# Fitting a nanobody to a bacterial dehydratase

The surface this nanobody covered on 3-hydroxymyristoyl-(acyl carrier protein) dehydratase was a patchwork. It took in a ring-rich loop near the start of the chain, a second loop bearing a tryptophan and several polar residues, a helix with a glutamate among its greasy side chains, and neighboring strands lined with leucines. None of the binders here was made or tested in a lab; all structures and binding effects are predictions.

Target sequence: MHIKDTLPHRYPFLMIDKVTNVKQGESVTGYKLITNNEWFINDSQKHMPHMLIVEALAQLSAFVHISDSDGLGFLSSLDGVTFHEKAYPGDKLNLHYELTRNRRGFVLGKGTATVNNQPIVTIEKLLIYQTE

Starting nanobody: EVQLVESGGGLVKPGGSLRLSCAASGFTFSNGLAAWFRQAPGKEREFVSAIFFPGVTYYADSVKGRFTISRDNAKNSLYLQMNSLRAEDTAVYYCAASPLFLGAGSATYWGQGTLVTVSS

Backbone model:
């Protein structure tokens, strides 16, 4: 699946390299390959910032919905965000998003990011409000 | 329509300070990712600083300790306070933003840029 055909995000904010599995209305899996050439990696920042991983999970969620919308989606709240381990250049960051509720423009889901089955970020509640 | 407009650029002597502003319409900075990038003549655009929800900040090594990114939600504006300016900071500075997004309707937005010249 070509990410640029679904997401409008581009450099510098597109945080997903590939979507690998979509269960419509249920879940989506993808990944990001972290390189030394990322704009967020430098001598004093040796790992992918955890909040960019949160953004990656939010971007991934766009692939789970069943119908198109021309509305903008806005982060309404995050709950149960845990920063576990760090992800470094050379790592494959595996991303998983599960939809839990989609009602009246509010989209609620869970997110998990791992490297070699080690948790990096978990999000218990990622709530997005989608306008129109 | 989303529009980002930078201001505050100008000519300043080495060691001086400037504050750049980026005003947004059609987009709310509190709900997304925002960053400053810069491009010197003949060079590629490079990262300067970013601010993420809920206010976490990151800086390029070359500006760390001298520049401060901030956000004013009441004015819907992004700022870059630049202190101890050096000749190598001369560049066009760009504001960039992206909301967190579900669906097909959002994009990365860029301003037109504001020129900062650091010269004696």
């Amino acid at each position: 699946m070509h990410i640029k055909d679904t997401l409008p995000h581009r450099y510098p904010f597109l945080m997903i390299d590939k979507v690998t599995n979509v269960k419509q209305g249920e879940s989506v899996t993808g990944y990001k390959l972290i390189t030394n050439n990322e704009w967020f990696i430098n001598d004093s920042q040796k790992h992918m910032p955890h909040m960019l991983i949160v953004e990656a999970l939010a971007q991934l969620s766009a692939f789970v919905h069943i119908s198109d919308s021309d509305g903008l989606g806005f982060l309404s709240s995050l709950d149960g965000v845990t920063f576990h381990e760090k992800a470094y250049p050379g790592d494959k960051l595996n991303l998983h998003y599960e939809l839990t509720r989609n009602r009246r423009g509010f989209v609620l889901g869970k997110g998990t990011a791992t490297v070699n089955n080690q948790p990096i970020v978990t999000i218990e509640k990622l709530l997005i409000y989608q306008t129109e | 329509e989303v529009q980002l407009v930078e201001s505050g650029g100008g000519l300043v002597k080495p060691g001086g300070s400037l504050r750049l502003s980026c005003a947004a319409s059609g987009f709310t900075f509190s709900n997304g990712l925002a960053a400053w990038f810069r491009q010197a003549p003949g060079k590629e655009r490079e990262f300067v600083s970013a601010i993420f929800f809920p206010g976490v900040t990151y800086y390029a090594d070359s500006v760390k300790g001298r520049f401060t990114i901030s956000r004013d939600n009441a004015k819907n504006s992004l700022y870059l306070q630049m202190n101890s300016l050096r000749a190598e900071d001369t560049a066009v500075y760009y504001c960039a933003a992206s909301p967190l997004f579900l669906g097909a309707g959002s994009a990365t937005y860029w301003g037109q840029g504001t020129l900062v010249t650091v010269s004696s």

Residues are numbered sequentially along each chain, not by an antibody scheme. At the start, the nanobody used all three of its binding loops (CDR1, CDR2 and CDR3) and part of its framework. Each variant carried one new mutation and was compared with the current lead, the best design up to that point.

## P54L

With P54L, predicted binding improved. The proline in CDR2 had only grazed the target's M51, whereas leucine packed against it, plausibly because a longer hydrophobic side chain could reach the methionine more fully.

The whole nanobody also shifted. Its F101 gained contact with target I128, while its L102 left target A62 and I128, so the benefit may not have been purely local. This variant became the current lead.

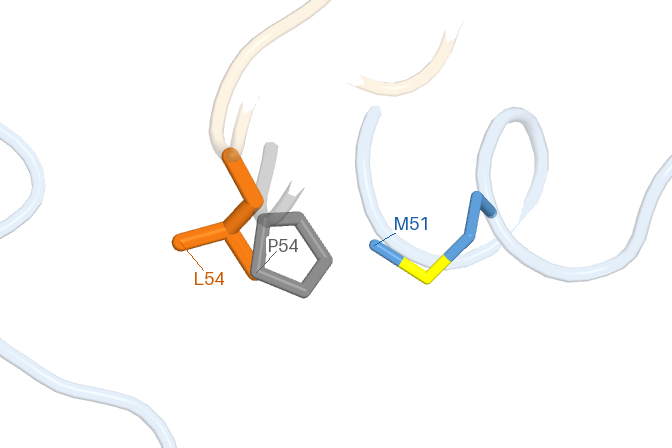
P54L beside target M51, with the old side chain in gray, the new one in orange and the target in blue. Each close-up shows one of several predicted models, with close polar atoms joined by dashes; the text counts only contacts that most of the models share.

## L100H

Binding to the target after L100H was predicted to be tighter. Histidine kept this CDR3 position against target L75 and added two hydrogen bonds, one from its backbone to target H9 and one from its side chain to target E55.

Leucine has no polar group to offer a glutamate, so the gain probably came from adding polar partners while preserving the packing. L100H joined P54L in the current lead.

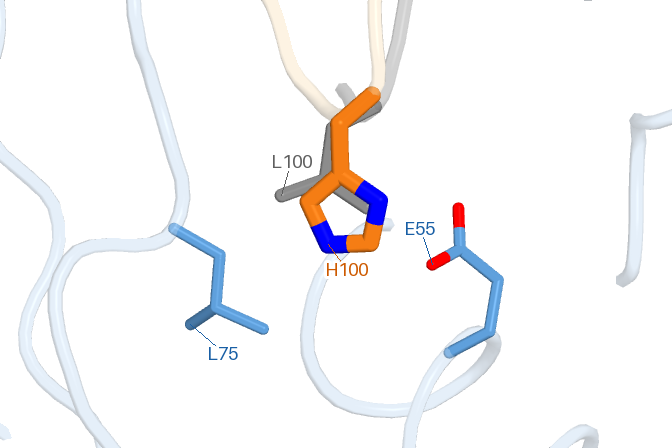
L100H with target E55 and L75.

## A96W

What A96W did to modelled binding, relative to the current lead, was reduce it sharply. Both alanine and tryptophan, at the base of CDR3, rested on target F13. With the larger residue, the nanobody's F47 and A50 also reached F13, but its S98 lost that contact and its D61 lost a hydrogen bond to the backbone of target D43.

The bulky ring seems to have disturbed an already close fit. Alanine stayed.

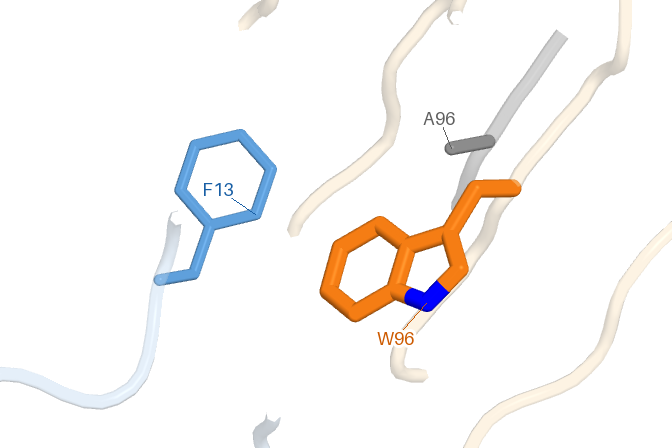
A96W with target F13.

## A50V

A50V came out far looser than the current lead in the prediction. Alanine at this CDR2 position had brushed target W39, and valine brushed target F13 instead.

The bigger change was nearby, where the nanobody's F52 lost its contacts with target F13, W39 and E55. A branched side chain may have nudged that ring out of place, which would explain how a residue with so little contact of its own could matter.

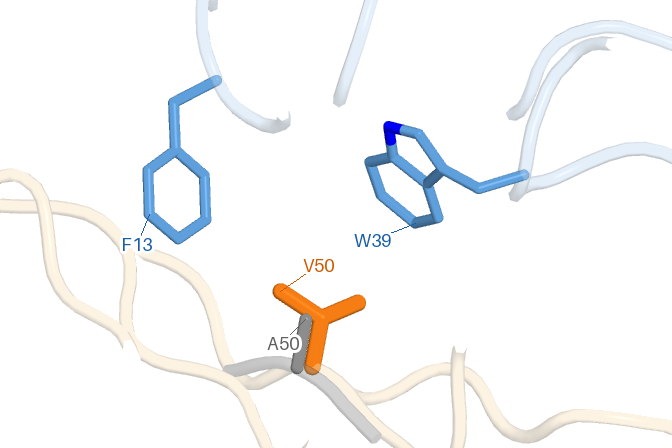
A50V with target F13 and W39.

## F53Y

In a word, the prediction for F53Y was worse. The CDR2 phenylalanine had lain against target L75 and L78. Tyrosine kept L75, left L78 and pressed against target E55 without forming a hydrogen bond to it.

Meanwhile, the nanobody's H100 lost its own bond to E55 and its contact with L75. The glutamate may have ended up crowded by a large ring and short of a polar partner.

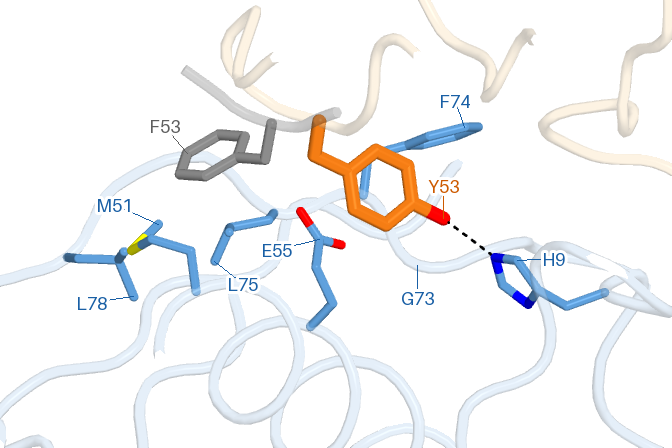
F53Y among target residues including E55, L75 and L78.

## S98F

With S98F, computed binding weakened greatly. Serine in CDR3 already touched target F13, and so did phenylalanine, but the nanobody moved on the surface. Its F52 and A96 came off F13, and its framework residue F37 came off target Y11.

Two aromatic rings often pair well, but here there was apparently too little room to add one without displacing other residues.

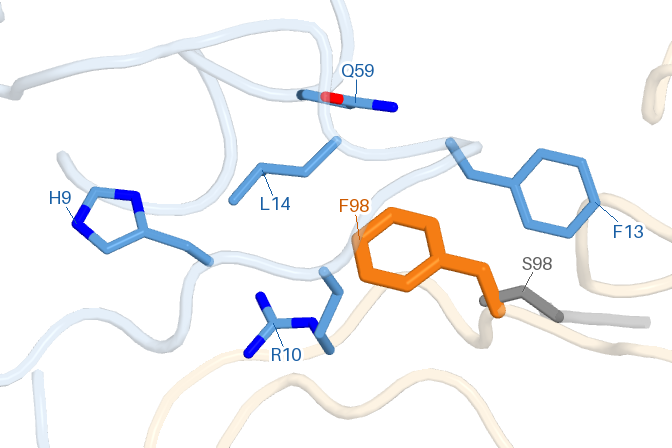
S98F with target F13 and nearby H9, R10, L14 and Q59.

## L33I

Predicted binding after L33I was much reduced. Isoleucine kept this CDR1 position on target F13 and also touched target E55. Around it, the nanobody's F52 lost F13, and its H100 lost both the hydrogen bond to E55 and the contact with target L75.

Leucine and isoleucine are the same size, but isoleucine branches closer to the backbone. That difference in shape was probably enough to unsettle its neighbors.

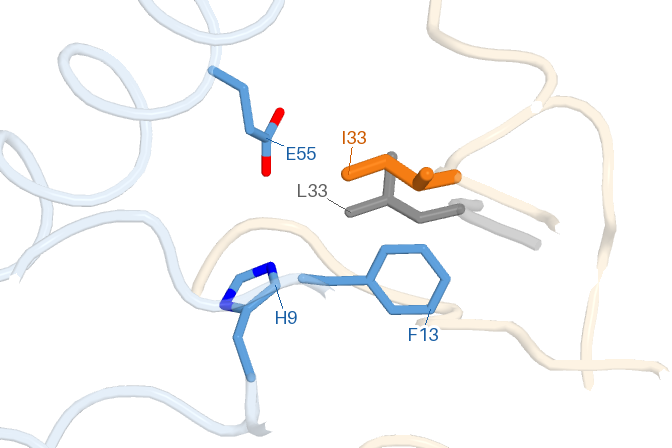
L33I with target H9, F13 and E55.

## Y58W

The effect of Y58W was a steep fall in expected binding. Tyrosine in CDR2 had spanned target W39, P49 and L52. Tryptophan kept P49 and reached target Q45, but gave up the other two.

Trading two hydrophobic partners for a polar one suggests that the wider ring fitted this patch poorly. Contacts also slipped farther away, including that of the nanobody's F101 with target Q59.

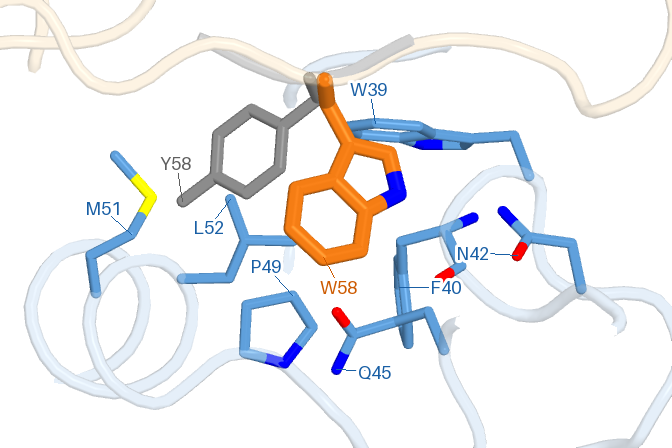
Y58W among target residues including W39, Q45, P49 and L52.

## T108Q

T108Q registered as looser than the current lead in the model. Threonine in CDR3 had touched target F13 and hydrogen-bonded to the backbone of target R10. Glutamine kept both interactions, packed against R10 and added a bond to the backbone of target Y11.

The contacts did not explain the loss. One possibility is the cost of holding a longer, more flexible side chain still.

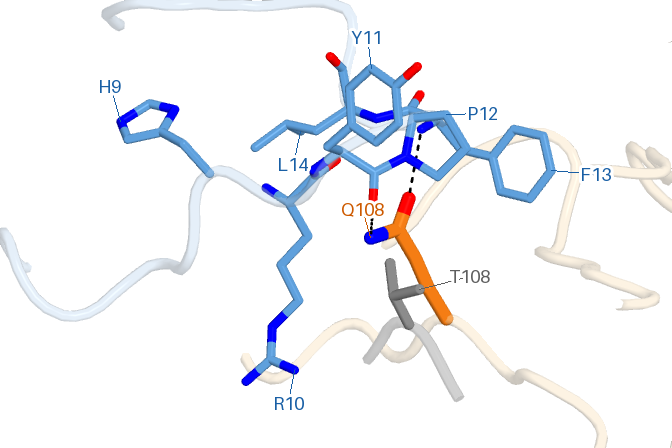
T108Q beside the target stretch from H9 to L14.

## L102Y

The short verdict on L102Y was neutral, with predicted binding about the same. Leucine in CDR3 had leaned on target L72. Tyrosine instead reached target H9, A58, Q59, G73 and I128, hydrogen-bonded to target E55 and paired its backbone with that of G73.

However, the nanobody's F101 lost A58 and Q59, and its N31 lost target F74. Tyrosine seems partly to have taken over ground that its neighbor already held. The current lead kept leucine.

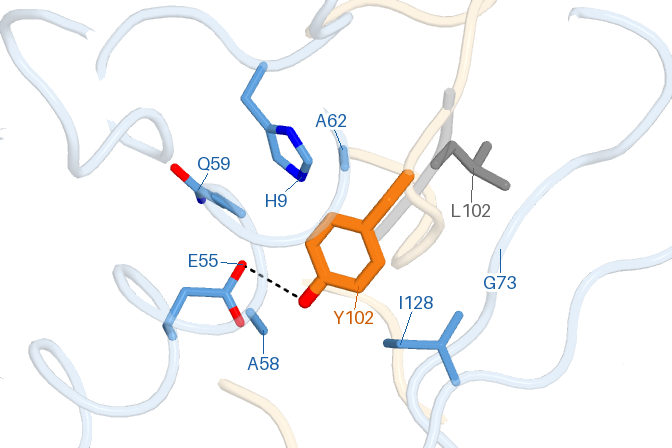
L102Y among target residues including E55, A58, Q59, G73 and I128.

## Y59H

With Y59H, modelled binding dropped a long way. Both tyrosine and histidine at this CDR2 position made only glancing contact with target N42, and the one loss elsewhere was between the nanobody's H100 and target L75.

So small a change did not account for the result. Tyrosine might have been supporting the nanobody's own structure.

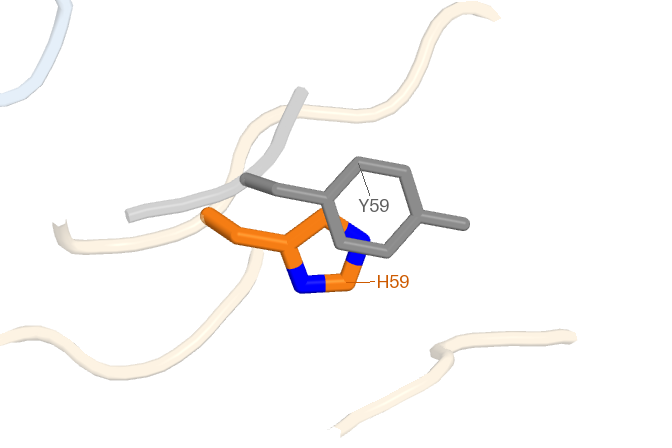
Y59H, with no target residue close enough to be drawn.

## A96M

Binding after A96M was predicted to be far weaker. Alanine had sat against target F13, but the methionine variant could not be placed reliably on the target, leaving no new contacts to interpret.

Together with A96W, this suggested that position 96 had little space for a large side chain, whether rigid or flexible.

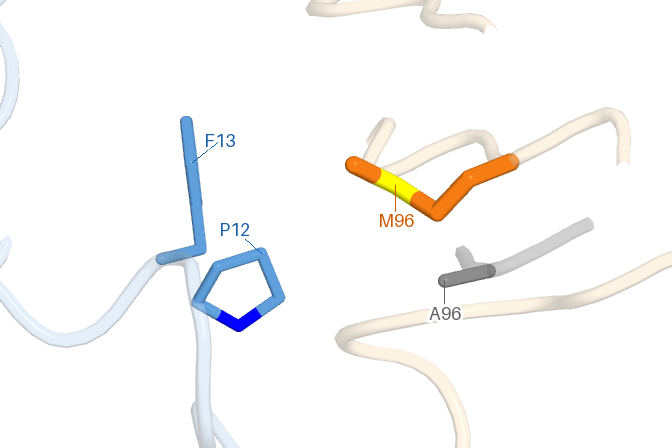
A96M with target P12 and F13.

## L102A

What L102A did to computed binding was lower it. Leucine's contact with target L72 disappeared, and alanine only skimmed target A58, A62, G73 and I128. The nanobody's H100 also lost its hydrogen bond to target E55, and its F101 lost target Q59.

Since tyrosine had been tolerated here, the position appeared to need some bulk, perhaps to brace the rest of CDR3.

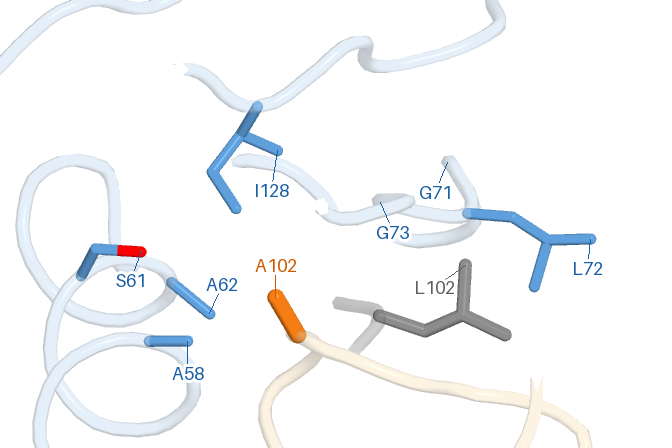
L102A among target residues including A58, A62, L72, G73 and I128.

## F52L

The prediction flagged F52L as looser than the current lead. The CDR2 phenylalanine had bridged target F13, W39, L52 and E55, linking both loops with the helix. Leucine reached only the target's M51 and L52.

The nanobody shifted, and its Y58 lost target W39 and L52. Hydrophobicity alone was apparently no substitute for the breadth of a flat ring.

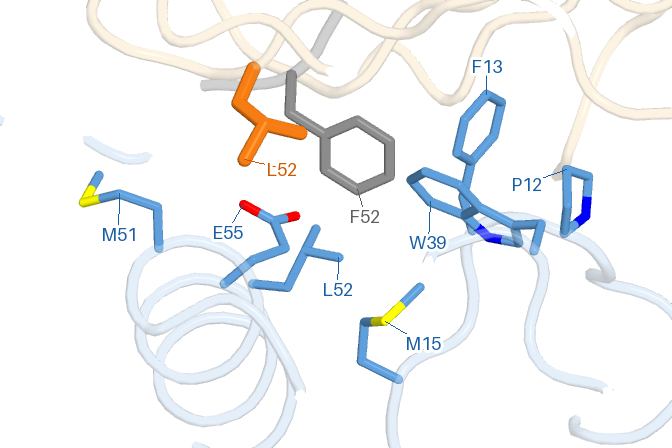
Nanobody mutation F52L among target residues including F13, W39, M51, L52 and E55.

## F101L

Summed up in a word, the predicted effect of F101L was neutral. Phenylalanine in CDR3 had packed against target A58, Q59, G73 and I128. Leucine kept A58, Q59 and I128, added target F74 and L75, and met G73 through a hydrogen bond between backbones.

This patch seemed to accept either hydrophobic shape. With no clear advantage to leucine, the current lead kept phenylalanine.

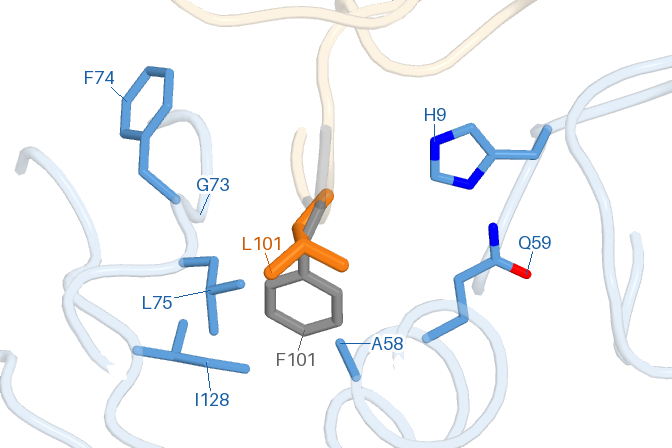
F101L among target residues including A58, Q59, G73 and I128.

## F53S

With F53S, predicted binding improved greatly. Phenylalanine had covered target L75 and L78. Serine still touched L75, and it hydrogen-bonded to target E55 through both its backbone and its side chain. The nanobody's L54 took up the packing against L75 and L78, while its H100 left E55 and L75 for target L72.

The likely benefit was a division of labor, with a small polar residue satisfying the glutamate and the adjacent leucine covering the greasy strand. Tyrosine had offered a hydroxyl too, but at the end of a bulky ring, and had made no such bond. F53S was carried into the current lead.

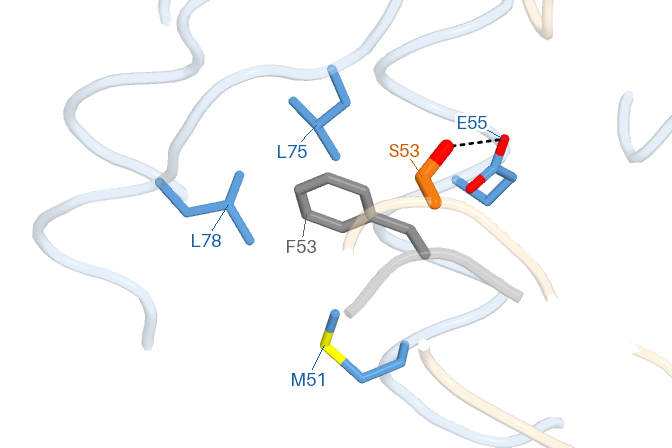
F53S with target M51, E55, L75 and L78.

## S53P

Expected binding after S53P was sharply reduced. Proline kept the contact with target L75 but lost both hydrogen bonds to target E55. It has neither a hydroxyl nor a backbone NH to donate, which probably explained much of the drop, though its rigid ring may also have distorted CDR2.

Farther off, the nanobody's F52 lost target F13, and its S106 and T108 lost hydrogen bonds to target R10. Serine stayed.

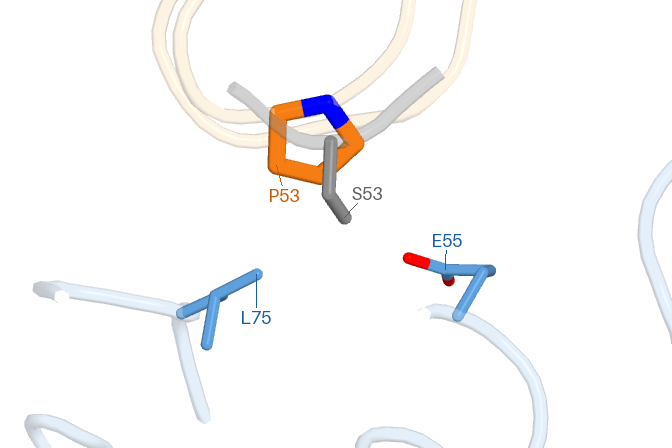
S53P with target E55 and L75.

## The final design: F53S, P54L and L100H

The best design was the F53S variant, which also carried P54L and L100H. It was predicted to bind far better than the starting nanobody, and its interface was modelled with confidence.

Final sequence: EVQLVESGGGLVKPGGSLRLSCAASGFTFSNGLAAWFRQAPGKEREFVSAIFSLGVTYYADSVKGRFTISRDNAKNSLYLQMNSLRAEDTAVYYCAASPHFLGAGSATYWGQGTLVTVSS

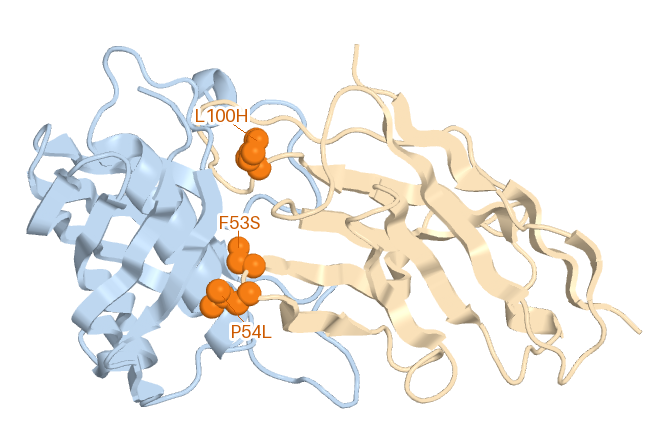
The whole final complex, with the target in pale blue, the nanobody in pale orange and the side chains that differ from the start as orange spheres.

## What this target wanted from a binder

The predictions favored a close fit around target F13, built from the nanobody's L33, A35, F52, A96, S98 and T108. Small side chains did best at nanobody positions 50, 96 and 98. Rings belonged at F52 and Y58, both of which met the target's W39 and L52, while T108 tied CDR3 to the target backbone from H9 to Y11.

They also favored a hydrogen-bond donor for target E55, best supplied by serine at nanobody position 53, with leucine at 54 covering target L75 and L78. Histidine at 100 helped when introduced, although its bond to E55 was gone in the final design. Nanobody positions 101 and 102 were more forgiving, each accepting leucine or an aromatic residue.

The changes to avoid, according to the predictions, were added bulk or altered branching near target F13, a large ring or proline at nanobody position 53, and smaller side chains at 52 or 102. Replacing the nanobody's Y58, Y59 or T108 also cost predicted binding. Extra contacts at one position were a poor guide by themselves, and it paid to check what the neighboring residues had lost.